# Fitting a three-helix minibinder to ribosomal protein uL10

The starting design is a 77-residue minibinder with three helices. Its target is the large ribosomal subunit protein uL10 from candidate phyla bacteria, or possibly one domain of it.

Target: MGNPKKLELKKETVKTIAQKLKDAKGIYLSDFKGMTVEQVNELRRTFDKEKIEYKVIKNSILYFAFKEVFPNENIDIALKGNTSVAFSYDDSVIPAKKIKEFFKKYKNPKAKIAIVDGKLFDQKSVDKLAEIPSKEELLANLVGSIQAPIYNFVWALNGIISEFVYTVEAIKQKKENNQ

Starting design: DKELEKLFKKFQKKNQKLVKEAEKDPDAAKEVAIKMMDNLQEVMIRLLITGPGGEKLFEKMVKGYKKALKELKKELS

Predicted starting complex, target first:
Amino acid sequence: MGNPKKLELKKETVKTIAQKLKDAKGIYLSDFKGMTVEQVNELRRTFDKEKIEYKVIKNSILYFAFKEVFPNENIDIALKGNTSVAFSYDDSVIPAKKIKEFFKKYKNPKAKIAIVDGKLFDQKSVDKLAEIPSKEELLANLVGSIQAPIYNFVWALNGIISEFVYTVEAIKQKKENNQ
Amino acid sequence: DKELEKLFKKFQKKNQKLVKEAEKDPDAAKEVAIKMMDNLQEVMIRLLITGPGGEKLFEKMVKGYKKALKELKKELS
């Protein structure tokens, strides 16, 4: 027979975690097995600086919270063993970068999966997410900066998307001409 | 291919609006840059779920983005 008070607390915790899953831009599940207490504290401090909430959450709570928020995504493979969760509310790829940095330094934590923009990314894809440049590198340099170099950067970014639009249109025209 | 075309054109429109904001108000350039970085990040994430063609485009876009960041850092130093 289950304890009614304990069951009520579990339901409340699932609800809280589900809300965090809805609010976060990036959600990263990792295995922290083998990390020392000092290493976990260092990781938590690193995440805190980047507005990333890092928590150890029971797999049963994660299962129900994920079923509520992302019912079409199967995360069962990530719910084996010890699971820590990073909730990133500001930048969806910074946790991937920090996890990769820590893994290089300490051989832990090991990324299991990520949920970004409501989509599941496996371990290999998390490594690729880490390759995306983050705002962190730029924000530190923007304070007190002169505007001309930043304006040139804005134009460069605009050119990147425009180049790919042009590329897709050129392929489409070539296809139509060859018919 | 049509899904990729819609994706790139959607974000091109968003970026063009942001560029116009920076042209009208040079003091907005920092905020515009941050928003455009968010847009490019979203595009790169979406490319990873588009299959093998998307992954090739992802690699090219990441290279171009890193090059732009490197040039900015040189000009700010």

The binder's helix 1 follows a helical stretch of the target from Y151 to K172. Helix 2 runs from the target's L142 and F153 past I132 to the strand residues V116 and F121. Helix 3 returns from the target's K128 past F164 and P133 to P149. The contacts are largely hydrophobic, with scattered salt bridges.

All structures here are predicted, and every binding label comes from scoring those predicted interfaces rather than from measurement. Each variant is built on the best design so far, the current lead, and compared with it.

## Where helices 2 and 3 meet the target

M37T+K60I+G64Y is predicted to weaken binding sharply. The variant cannot be placed reliably on the target, so only the old contacts offer clues. The binder's M37 reaches the target's K135, L138 and F153, a span that short threonine probably cannot cover. Beside the target's I160 and F164, a branched residue at 60 and a bulky ring at 64 may also cause crowding.

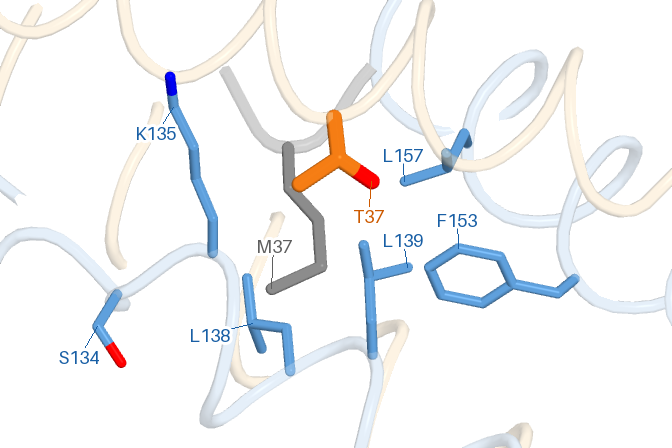
M37T among target residues including K135, L138 and F153, with the old side chain in gray, the new one in orange and the target in blue. Throughout, dashed lines are the polar contacts of just the one model drawn; the discussion ignores those that don't recur across predictions.

With R46N+Y65I+E75Y, computed binding hardly moves, and the starting design remains the lead. Position 46 gives up its salt bridge to the target's D117, while Y75 rests on the target's P149 as the glutamate did. I65 keeps the target's P133 but loses L157, and the binder's M37 picks up both. Neither the salt bridge nor the tyrosine at 65 looks essential, though gains and losses could be cancelling.

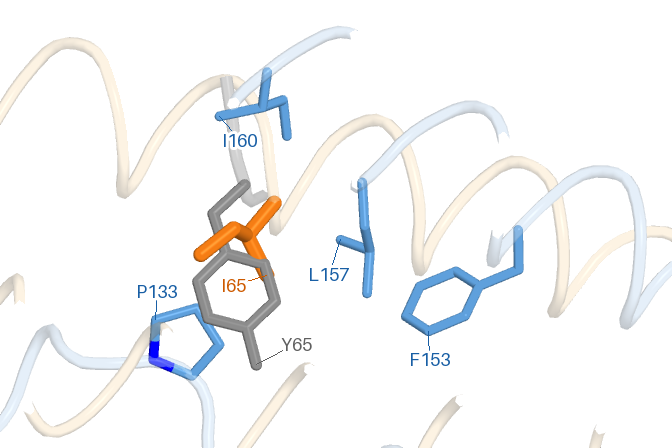
Y65I beside the target's P133, F153, L157 and I160.

F8L+F58A+L69E is expected to be a much weaker binder. No dependable complex emerges. In the lead, F8 lies against the target's F164, V165 and V168, F58 against K128 and I132, and L69 against P133 and F153. Alanine removes most of a hydrophobic side chain and glutamate brings charge to a nonpolar patch, but the blame cannot be divided among the three changes.

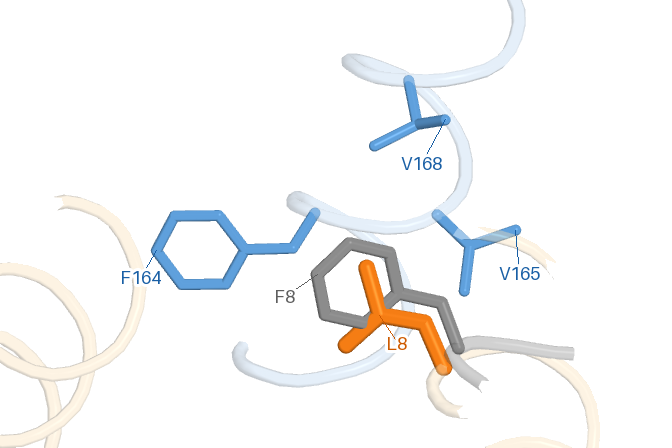
F8L next to the target's F164, V165 and V168.

Predicted affinity is far lower for D1W+F58Q+Y65W. Again the binder finds no trustworthy placement. D1 only grazes the target, so the other changes are likelier causes: polar glutamine replaces the ring against the target's K128 and I132, and tryptophan may be too large for the space by P133 and L157.

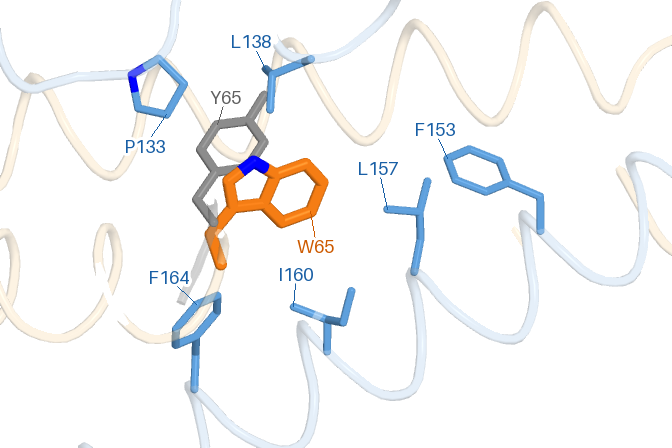
Y65W with the target's P133, F153, L157 and neighbouring residues.

I34L+Y65V is predicted to boost binding, and it becomes the current lead. L34 keeps the target's L139 and L142 and adds K135 and L138, perhaps because leucine branches farther from the backbone. V65 touches only the target's P133, while the binder's M37 trades K135 for P133 and L157. That same shift accompanied isoleucine at 65, suggesting that a smaller residue there makes room for the methionine. Since the earlier variant was neutral, the shift may not explain the gain by itself.

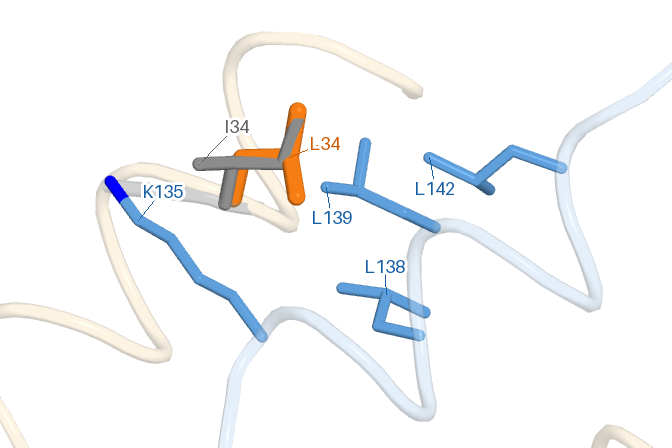
I34L against the target's K135, L138, L139 and L142.

## Along the target's long helix

Computed binding goes up with R46G+G64K, and both changes are carried forward. Glycine at 64 offered almost nothing to the target's I160. Lysine lays its hydrocarbon stem along I160 and F164 and forms a salt bridge with E163, which suits a hydrophobic surface with an acidic rim. G46 makes no lasting target contact, so the bridge to D117 again appears dispensable. K64 is the more plausible source of the gain, although it is not tested alone.

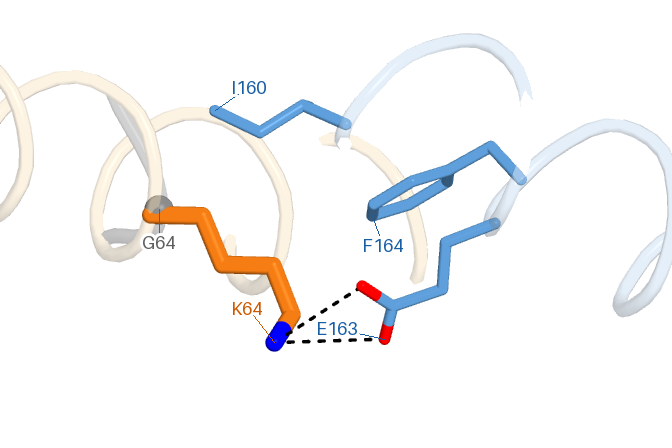
G64K alongside the target's I160, E163 and F164.

F8W+M36Y is predicted to diminish binding severely. Y36 retains methionine's contacts with the target's V154, L157 and N158, adds I161 and makes a hydrogen bond to N158. W8, however, holds only V165, losing F164 and V168. The larger rings may disturb how the helices sit, at a cost that a new hydrogen bond cannot repay.

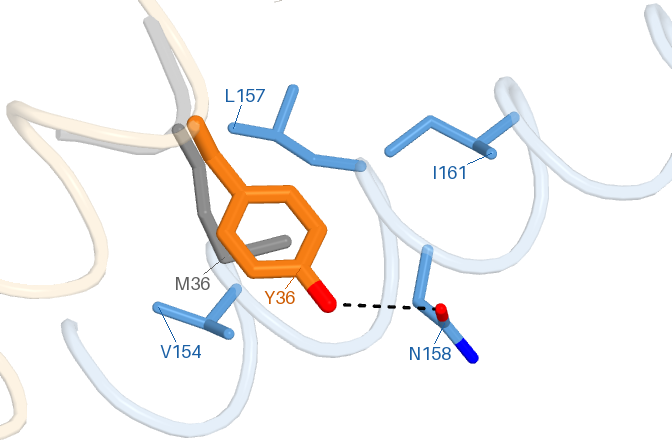
M36Y near the target's V154, L157, N158 and I161.

For E5Q+E42R+L72R, predicted affinity is lower. Locally, much looks attractive: Q5 swaps a salt bridge to the target's K172 for a hydrogen bond and no longer repels E169, while R42 pairs with D117, albeit near the positive K135. R72 hydrogen bonds to the backbone of the target's P149 but carries charge into the patch around I150 and F153. The binder's A33 and M37 both lose F153, which may outweigh the polar gains.

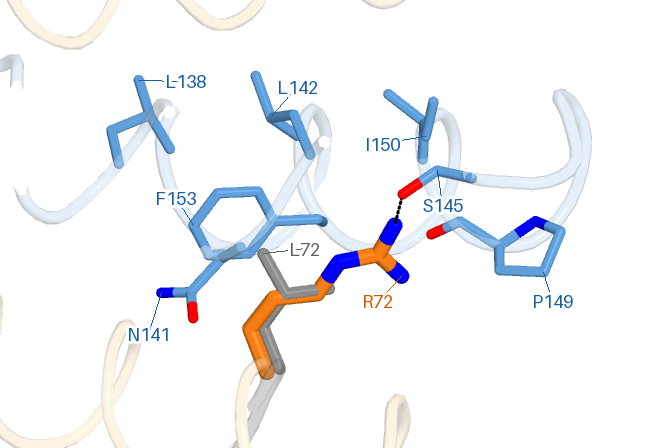
L72R among target residues including N141, P149, I150 and F153.

Computed binding goes down steeply with E5H+E55W+M61E. The binder loses its salt bridges from E5 to the target's K172 and from E55 to K128, although W55 still lies against K124, S125 and K128. E61 loses the target's I160 and sets a carboxylate beside F164, a surface that methionine probably suits better. The binder's F8 also comes away from F164.

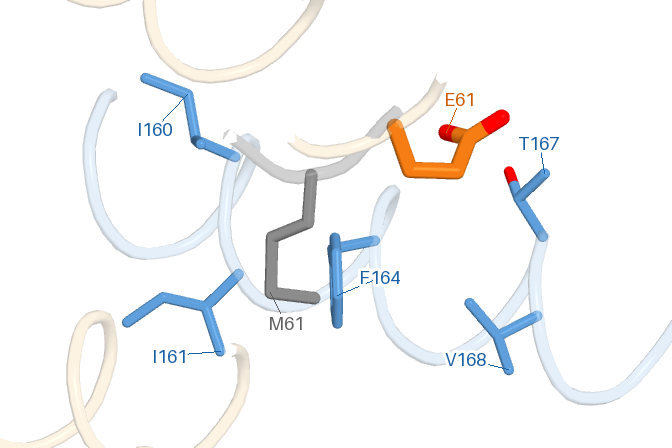
M61E with the target's I160, F164, T167 and nearby residues.

## The patches around the target's F121 and F164

L48K+A68V is predicted to weaken binding greatly. The modelled placement is too uncertain to read new contacts from. In the lead, L48 nestles among the target's F121, K128 and L129, where lysine would put a positive charge next to nonpolar groups and another lysine. A68 faces the target's F153 and may have no room to grow.

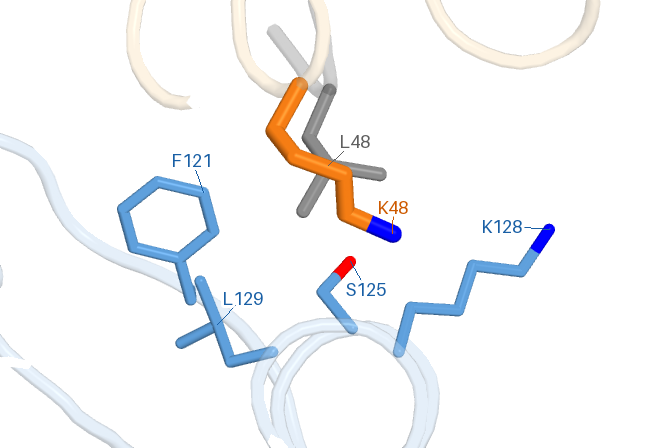
L48K, laid onto the earlier design's pose, by the target's F121, S125, K128 and L129.

L4I+F8L+I49A is expected to be a stronger binder, and it takes over as the lead. L8 keeps the target's F164, V165 and V168 and also reaches I161, suggesting that leucine fits this helical face well. I4 only brushes V168, which the binder's E5 now contacts, and A49 still meets the target's K119 and F121. F8L also appeared in a much weaker variant, so that loss now points more toward F58A or L69E, though the lead has changed since.

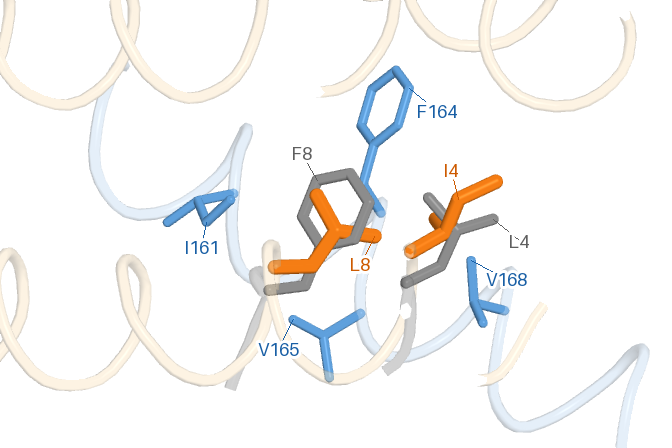
F8L and L4I facing the target's I161, F164, V165 and V168.

Predicted affinity is much lower with K30R+I45M+L48F. R30 preserves the hydrogen bond to the backbone of the target's L142, so the trouble more likely lies farther along helix 2. M45 exchanges the target's V93 and F121 for L129 and I132, and F48 loses L129 while gaining S125. The binder's E55 also loses its salt bridge to K128. Hydrophobicity alone seems insufficient here, and shape probably matters too.

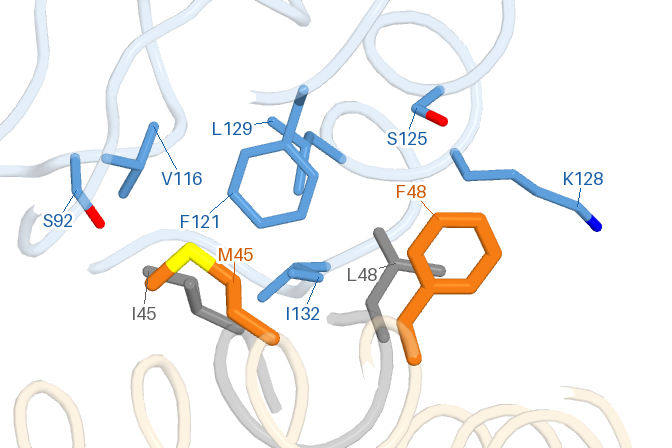
I45M and L48F among target residues including V116, F121, K128, L129 and I132.

## Around the target's P149 and V165

E42D+L72I leaves computed binding about where it was, and neither change is kept. D42 is still a negative charge near the target's D117. I72 holds the target's P149 and F153 but lets go of I150. Position 72 appears to tolerate a similar hydrophobic residue, whereas arginine there came with a predicted loss.

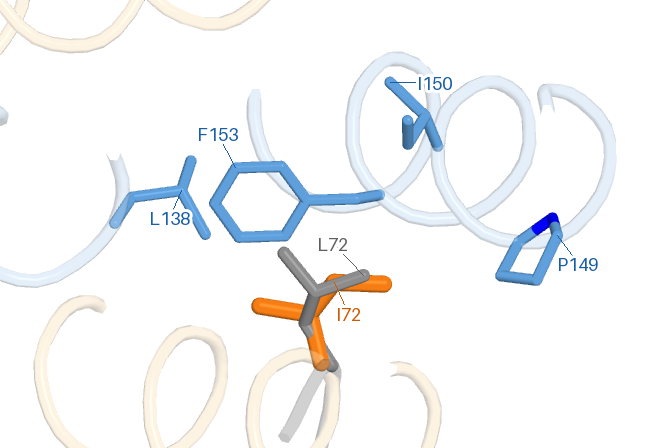
L72I beside the target's L138, P149, I150 and F153.

L8Y+K64R is predicted to diminish binding by a wide margin. Y8 hydrogen bonds to the target's E169 but leaves I161 and F164, and the binder's K9 loses its salt bridge to that glutamate. R64 still pairs with the target's E163, yet it too leaves F164. Uncovering this ring from both positions may cost more than the hydrogen bond provides.

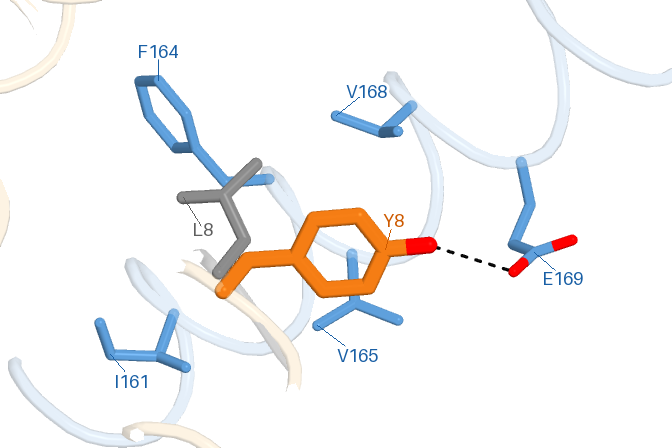
L8Y with the target's I161, F164, V165, V168 and E169.

L8W+A22E+Q41S is expected to be a far weaker binder. W8 touches the target's F164 this time but misses I161, and the binder's K9 loses its contacts with V165 and E169. E22 brings charge against the target's Y151 and V154. S41 gives up glutamine's hydrogen bond to D91 and its contact with V93, and scarcely reaches I132. Any of these could contribute, though every variant with tryptophan or tyrosine at 8 fares poorly.

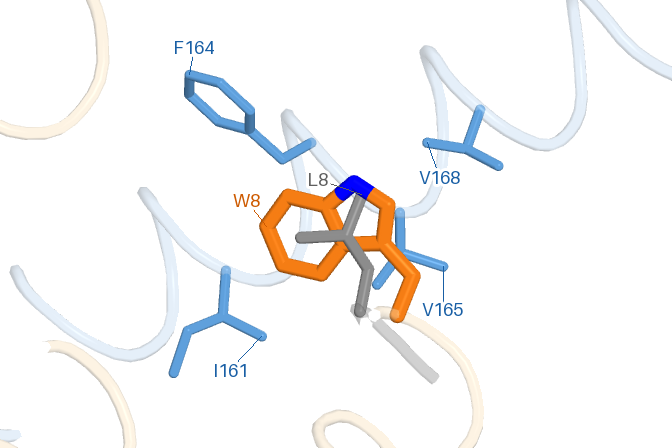
L8W by the target's I161, F164, V165 and V168.

## What the target asks of a binder

The best design overall carries L4I+F8L+I34L+R46G+I49A+G64K+Y65V. Its interface is modelled with confidence, and its predicted affinity is far higher than that of the starting design.

Final design: DKEIEKLLKKFQKKNQKLVKEAEKDPDAAKEVALKMMDNLQEVMIGLLATGPGGEKLFEKMVKKVKKALKELKKELS

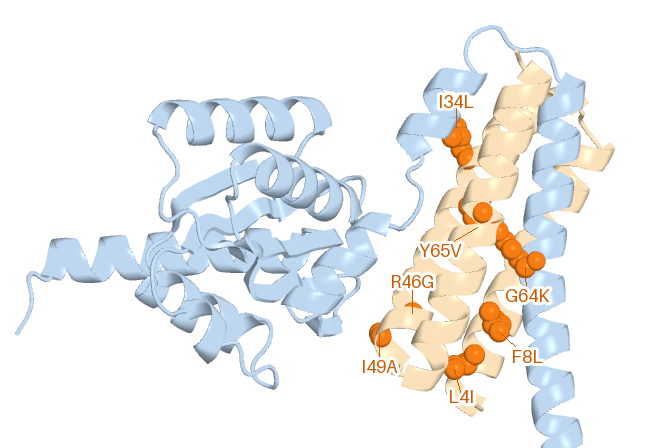
The final complex, with the target in pale blue, the binder in pale orange and side chains that differ from the start as orange spheres.

Because changes came in groups, preferences at single positions are inferences. The predictions favor well-fitted hydrophobic side chains: leucine at binder position 8 against the target's I161, F164, V165 and V168, leucine at 34 against L138, L139 and L142, and methionine at 37 with a compact residue such as valine at 65 near P133. They also favor keeping the binder's I45 and L48 by the target's F121, F58 by I132, M61 by F164, and L69 and L72 by F153.

Among polar residues, the predictions favor lysine at 64, which covers the target's I160 and F164 while pairing with E163. The binder's Q41 and the salt bridges from E5, K9 and E55 look worth retaining, whereas the one from position 46 seems optional.

The predictions argue against tryptophan or tyrosine at 8, shortening M37 or F58, and placing charge at 48, 61, 69 or 72. They also caution against buying a new hydrogen bond at the price of contact with the target's F153 or F164.